Target, a DUF4158 domain-containing protein from Streptosporangiales (possibly a single domain of it): MRTRWRCGRLGFALLLKYYTRHGRFPRGRAEFADEVVDYVARQVKVPASELGLYDWTGRTNEYHRAQIRDHLGFRVCGVVDAE

Starting design, a 94-residue minibinder: MESIKKVLKKLGMKDENIETFIGILKLLIDAIKELGSFSEESVLELAWLQAMADVDPKKIKKNKKKYKKEFIKAIKEELKEQGISLDEIIKEVN

Computed backbone of the complex, before any changes:
Amino acid sequence: MRTRWRCGRLGFALLLKYYTRHGRFPRGRAEFADEVVDYVARQVKVPASELGLYDWTGRTNEYHRAQIRDHLGFRVCGVVDAE
Amino acid sequence: MESIKKVLKKLGMKDENIETFIGILKLLIDAIKELGSFSEESVLELAWLQAMADVDPKKIKKNKKKYKKEFIKAIKEELKEQGISLDEIIKEVN
Repeated sequence: MRTRWRCGRLGFALLLKYYTRHGRFPRGRAEFADEVVDYVARQVKVPASELGLYDWTGRTNEYHRAQIRDHLGFRVCGVVDAE
Repeated sequence: MESIKKVLKKLGMKDENIETFIGILKLLIDAIKELGSFSEESVLELAWLQAMADVDPKKIKKNKKKYKKEFIKAIKEELKEQGISLDEIIKEVN
């Protein structure tokens, strides 16, 4: 069973939700209210406890951030200088 | 969502992974609604990339282009069922 895959999917979903709301990426788990984590975990059918395996500074995190920024970046930021 | 699940099964995705992808897709749809302005191409490509994360490339080989077309068609169908038209969002600019 690919436990690391499941935490990666939850991490991606949280990054997506955060970036859409704030126009930037979170620095780590601490920037999420527990209620948000629980909600997103239910939506993707991954236990919220799996998030402890997600490395907020690792290669997977960097890949997820790039995917989101490359496809959503111009639509989330209303200011051009936000680059 | 049944059309999307059928394509994901053709891609070799296990049922549990299919359910997780559907959850991610719903969150992406929510993002489209919140932003109010989305490139159809960007949304479809991001969704495809998430599906490909759960797929063994060896299993799809020569059928990759075919399955991507079917995937895109299924996602567009679901967006219509949700009442979302990316053309309508873009049309607001005009």

The target's site is mostly helical, offering nonpolar W5, F12, L16 and V44, polar T20, Q67 and H71, charged R9, and L72 in a loop. The binder faces it with helices 2 and 3 and their connecting loop. All structures and binding outcomes here are computed, and none has been measured. Mutations are always in the binder.

Q: Trial 1 changes F to Q at position 38 and D to T at position 54. Loop residue F38 touches target L72; D54, in helix 3, hydrogen-bonds to target W5 and salt-bridges to R9. Is predicted binding preserved?

A: Preserved and improved, so this becomes the running best. Q38 still touches L72, while T54 packs against W5 and R9. Packing may suit that spot better than charge, though either mutation could be responsible.

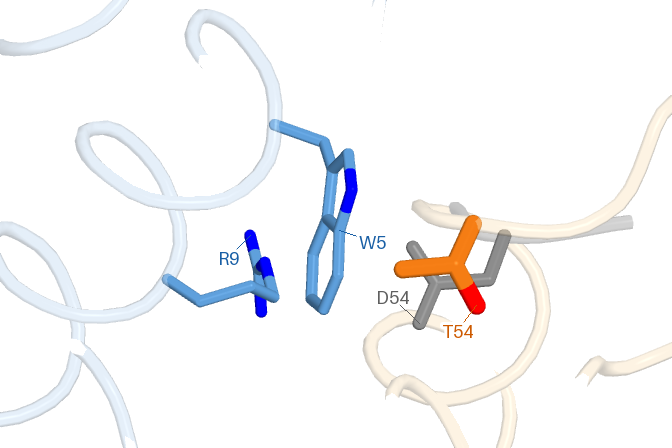
D to T at position 54 beside W5 and R9, with the old side chain gray, the new orange and target residues blue. Only one of the repeated predictions is pictured each time, with dashes for its possible hydrogen bonds; the description keeps to bonds found in a majority of the models.

Q: Trial 2 changes Q to F at position 38, beside target L72, and T to G at position 54, beside target W5 and R9. Does the modelled hold differ?

A: Yes, it loosens. F38 shifts to target R75, and G54 only grazes W5, plausibly because glycine has no side chain to pack.

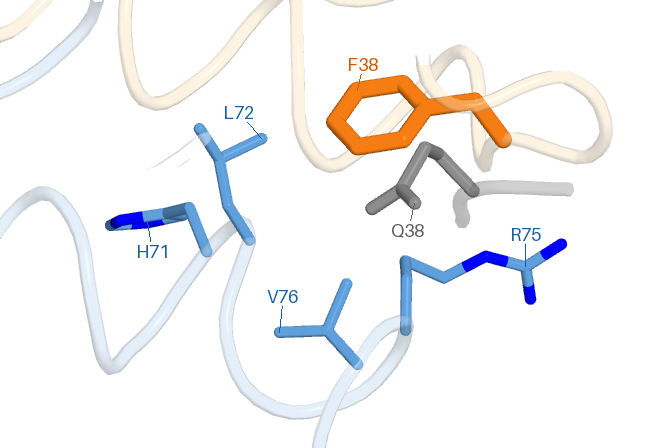
Q to F at position 38, with target H71, L72 and R75.

Q: Trial 3 changes T to I at position 20, I to T at 24 and S to D at 37. In helix 2, T20 touches target W5, R9 and V44, hydrogen-bonding to V44's backbone; I24 contacts target R9, F12 and V44. S37 grazes target R75. Is the prediction stronger, weaker or unchanged?

A: Much weaker, with no reliable placement on the target. Removing a hydroxyl at 20 and nonpolar bulk at 24 are both plausible causes.

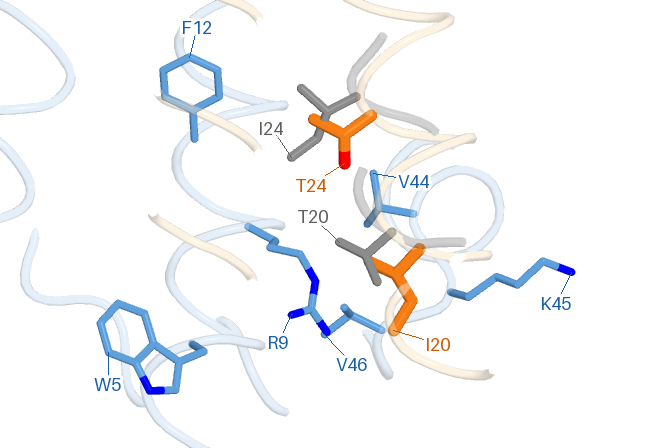
T to I at position 20 and I to T at 24, near target W5, R9, F12 and V44.

Q: Trial 4 changes K to R at position 64, in helix 4, and E to K at 92, near the chain's end. Neither steadily touches the target. Would this hurt predicted binding?

A: Yes, it hurts. Both new residues also stay off the target, so the contacts leave this unexplained.

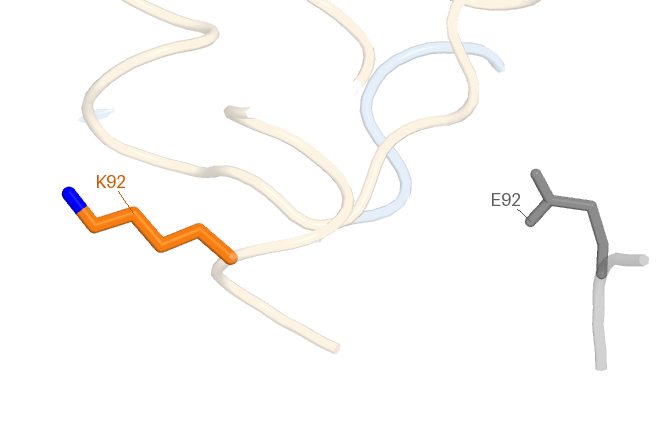
E to K at position 92, with the old binder overlaid on the new pose and no target residue nearby.

Q: Trial 5 changes L to I at position 35, S to I at 37 and S to G at 39. L35, ending helix 2, rests on target T20 and L72; in the loop, S37 grazes target R75 and S39 has no steady partner. Is predicted binding gained or reduced?

A: Reduced. I35 only brushes T20 and L72, and the loop residues make no steady contact. Isoleucine's earlier branching may shorten its reach.

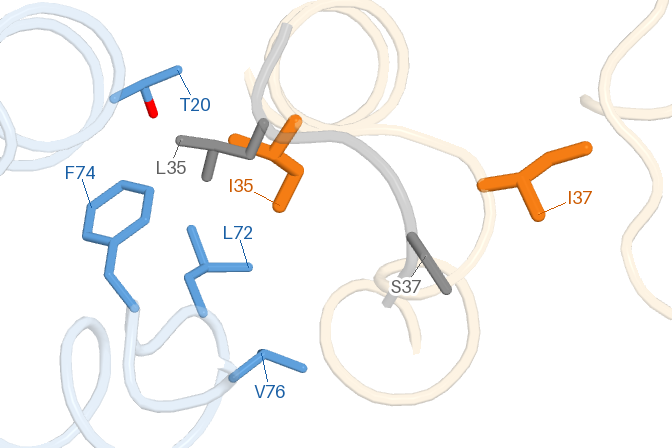
L to I at position 35 and S to I at 37, near target T20 and L72.

Q: Trial 6 changes E to R at position 16, I to H at 24 and L to Q at 28, all in helix 2. E16 salt-bridges to target R6, I24 contacts target R9, F12 and V44, and L28 touches target L72. Does predicted binding survive?

A: No, it falls sharply, leaving no trustworthy pose. Arginine could repel R6, and polar replacements probably suit the nonpolar patch poorly.

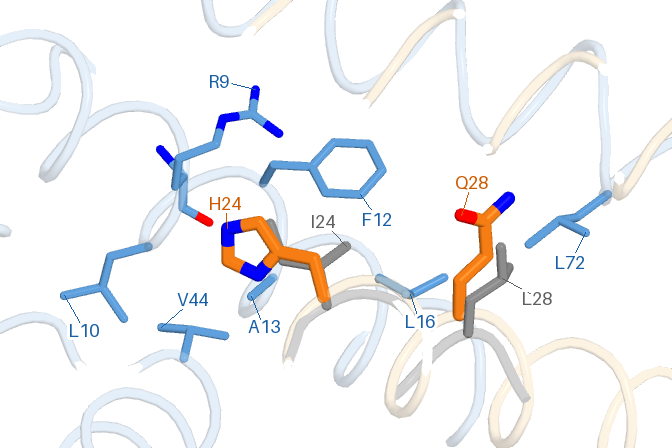
I to H at position 24 and L to Q at 28, overlaid on the earlier pose near target F12, V44 and L72.

Q: Trial 7 changes T to I at position 20, L to E at 46 and A to I at 53. T20 bonds to target V44's backbone; in helix 3, L46 packs against target F12, Q67, H71 and L72, and A53 grazes target R9. Does the modelled grip change?

A: Yes, it is far looser. I20 packs but cannot make that bond, E46 hydrogen-bonds to Q67 but leaves F12 and H71, and I53 just brushes target W5. The lost bond and the charge at 46 may both cost.

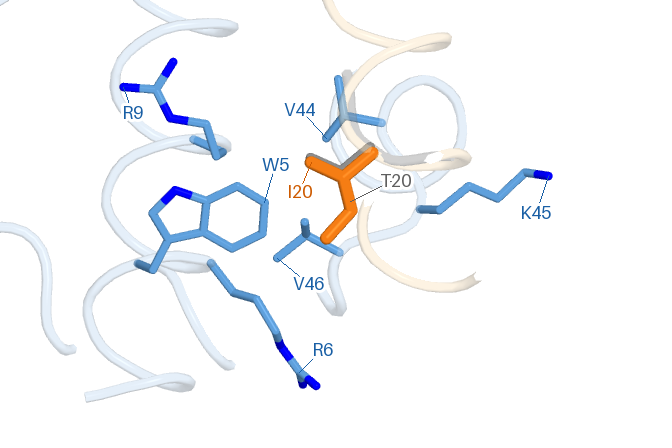
T to I at position 20, with target W5, R9, V44 and V46.

Q: Trial 8 changes S to T at position 42, where helix 3 touches target H71, and E to D at 92, off the interface. Which prediction fits: stronger, weaker or no change?

A: Weaker. T42 still touches H71 and D92 remains uninvolved, so the contacts offer no clear reason.

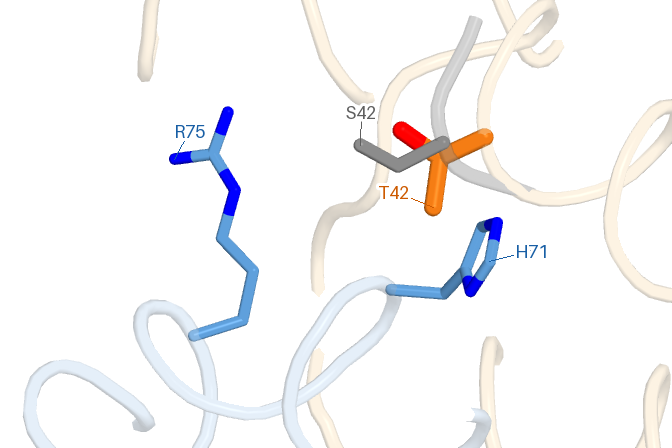
S to T at position 42, with target H71 and R75.

Q: Trial 9 changes T to V at position 20, which bonds to target V44's backbone, and L to Y at 27, which touches target Q43. Should this harm predicted binding?

A: Yes, severely. Valine resembles threonine in shape but lacks its hydroxyl, and the bond disappears. Y27 reaches target K17, V40, Q43 and V44, yet binder A31 and L35 leave target T20, suggesting that the ring also shifts helix 2.

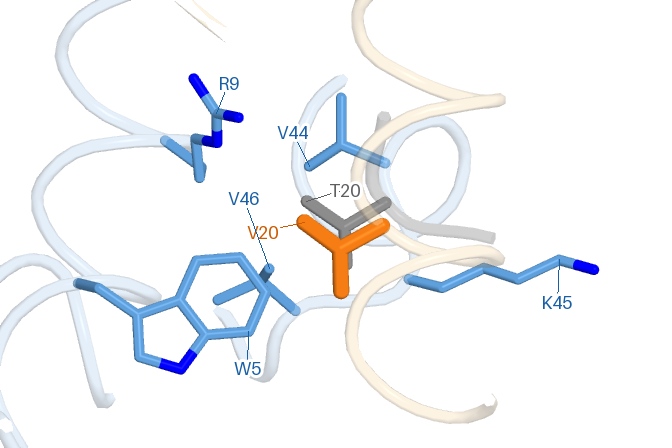
T to V at position 20, with target W5, R9, V44 and V46.

Q: Trial 10 changes G to A at position 23, E to F at 34 and T to R at 54. G23 skims target Q43 and V44, E34 touches target T20, and T54 contacts target W5 and R9. Does predicted binding rise or fall?

A: It falls steeply, and the pose becomes uncertain. Crowding at 23 or repulsion between R54 and target R9 could contribute.

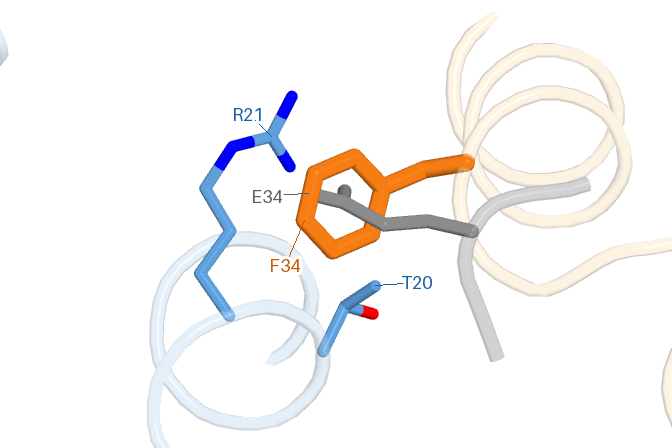
E to F at position 34, with target T20 and R21.

Q: Trial 11 changes N to H at position 17, E to W at 19 and E to R at 92. N17 touches target W5, E19 grazes target K45, and E92 is off the interface. Is predicted binding maintained?

A: No, it drops. H17 keeps W5 and W19 packs against K45, but binder T20 trades its bond to target V44 for one to R9, and binder Q50 loses its bond to R9. That rearrangement may outweigh the added packing.

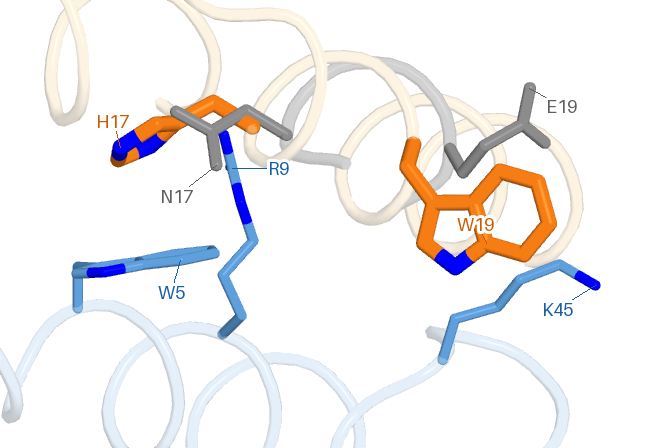
N to H at position 17 and E to W at 19, near target W5, R9 and K45.

Q: Trial 12 changes Q to H at position 38, L to I at 46 and Q to A at 50. Q38 touches target L72; L46 contacts target F12, Q67, H71 and L72; Q50 hydrogen-bonds to target R9 and Q67. Does the binder hold differently in the model?

A: Yes, far more weakly. H38 adds target F74, I46 trades F12 and Q67 for I68, and A50 touches only F12. Losing glutamine's hydrogen bonds is a likely contributor.

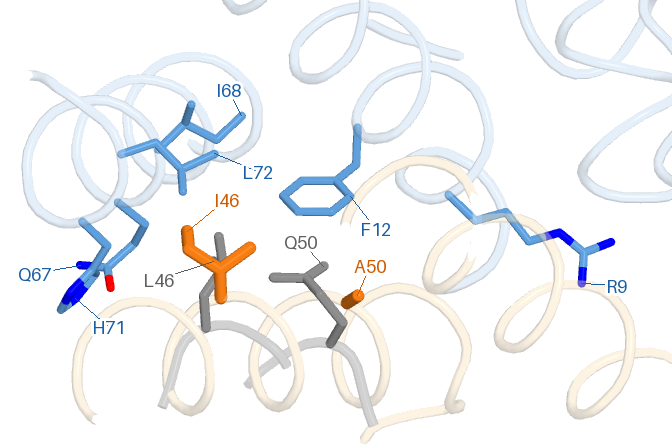
L to I at position 46 and Q to A at 50, near target R9, F12, Q67 and H71.

Q: Trial 13 changes L to I at position 28, beside target L72, and E to I at 92, which has no steady partner. Is the expected binding stronger, weaker or unchanged?

A: About unchanged, so the running best stays. I28 only grazes target L16, while binder Q38 gains a bond to target L72's backbone, perhaps offsetting lost packing.

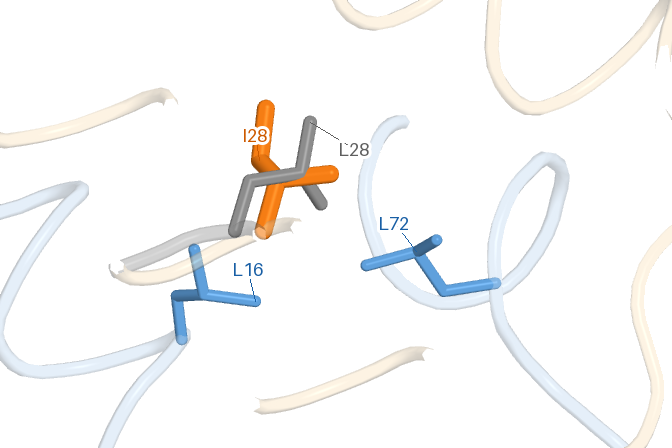
L to I at position 28, with target L16 and L72.

Q: Trial 14 changes A to L at position 31, against target L16 and T20, and T to S at 54, against target W5 and R9. Would predicted binding suffer?

A: Yes. L31 keeps both partners, but binder E34 and L35 leave target T20, as if pushed away by its bulk. S54, a methyl group smaller, loses R9.

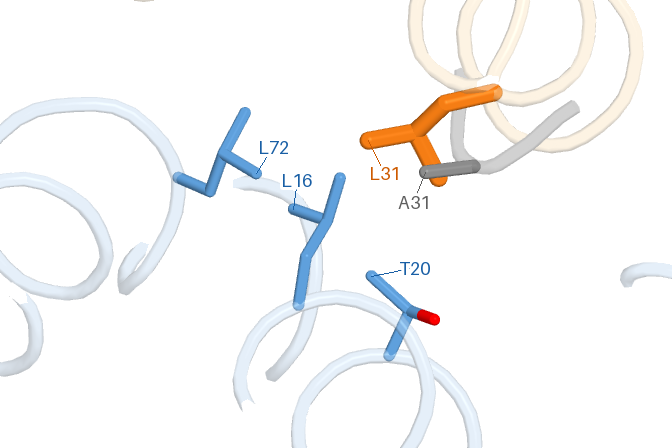
A to L at position 31, with target L16, T20 and L72.

Q: Trial 15 changes L to N at position 35, T to D at 54 and E to Y at 92. L35 rests on target T20 and L72, T54 on target W5 and R9, and E92 on neither. Is binding gained or reduced in the model?

A: Reduced. N35 only brushes T20, D54 regains its salt bridge to R9 but loses the W5 packing, and Y92 stays clear. The salt bridge apparently cannot make up for the lost nonpolar contact.

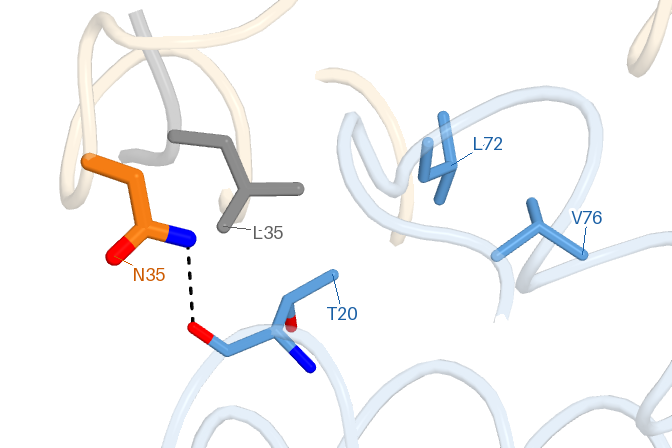
L to N at position 35, with target T20 and L72.

Q: Trial 16 changes G to T at position 23, I to D at 24 and S to Y at 42. G23 skims target Q43 and V44, I24 contacts target R9, F12 and V44, and S42 touches target H71. Is predicted binding preserved?

A: No, it is greatly reduced, with no dependable pose. A charge against F12 and V44 is probably costly, and the larger residues may not fit.

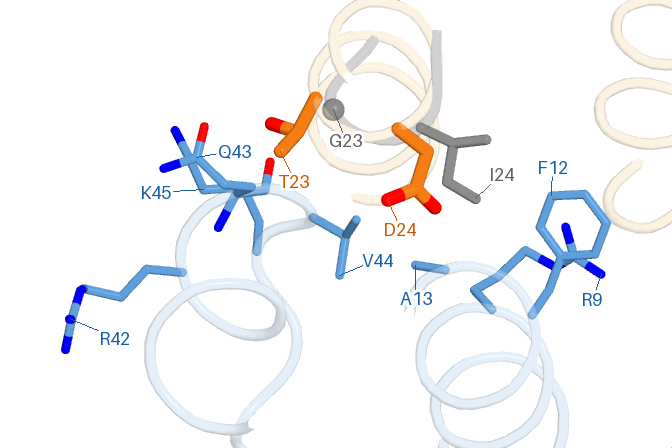
G to T at position 23 and I to D at 24, overlaid on the earlier pose near target F12, Q43 and V44.

Q: Trial 17 changes N to F at position 17, beside target W5, and E to T at 45, where helix 3 meets target H71. Is the modelled hold any different?

A: Not really, and the running best stays. Both keep their partners, suggesting that these positions tolerate varied side chains.

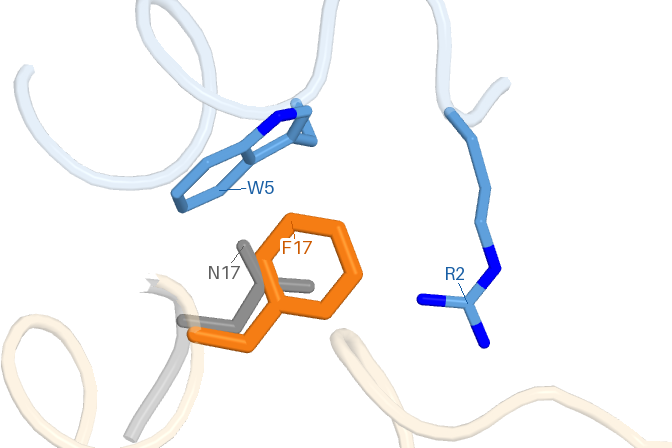
N to F at position 17, with target R2 and W5.

Q: Trial 18 changes I to V at position 22, E to M at 45 and K to R at 64. Only E45 steadily touches the target, at H71. Is the prediction stronger, weaker or the same?

A: Stronger, making this the running best. M45 packs against H71, while V22 and R64 stay off the target. Methionine's flexible, nonpolar chain may suit the ring better, but no variant isolates it.

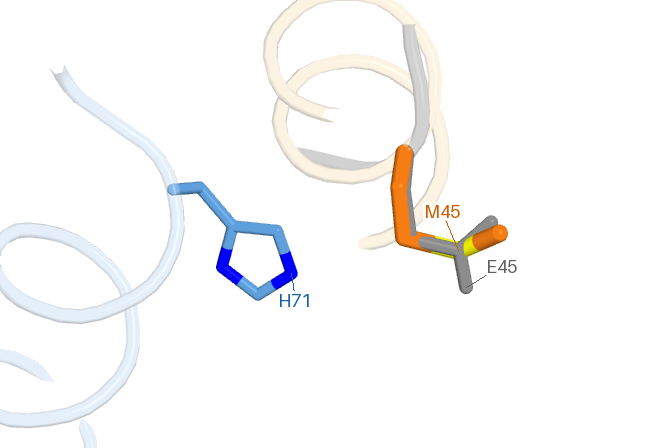
E to M at position 45, with target H71.

The best design overall carries the mutations of trials 1 and 18, and is predicted to bind far better than the start, with a confidently modelled interface: MESIKKVLKKLGMKDENIETFVGILKLLIDAIKELGSQSEESVLMLAWLQAMATVDPKKIKKNRKKYKKEFIKAIKEELKEQGISLDEIIKEVN

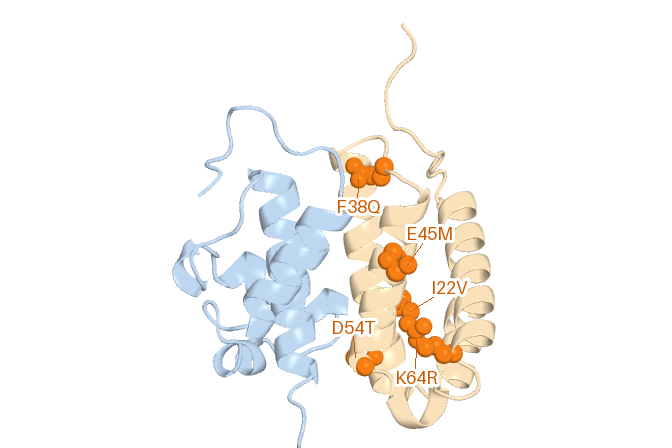
The final complex, target pale blue and binder pale orange, with side chains that differ from the start as orange spheres.

Since mutations came in groups, preferences at single positions are inferences. In binder helix 2, the predictions favor threonine at 20, bonding to target V44's backbone, nonpolar isoleucine at 24 against target F12, small residues at 23 and 31, and leucine at 35 reaching target T20 and L72. In helix 3, they favor leucine at 46 among target F12, H71 and L72, glutamine at 50 bonding to target R9 and Q67, and threonine at 54 packing on target W5 and R9. Glutamine at 38, which finally bonds to target G73's backbone, and methionine at 45 both accompany predicted gains.

The predictions argue against removing the hydroxyl at 20 or the amide at 50, placing polar or charged residues at 24, 35 or 46, and adding bulk at 23, 27 or 31.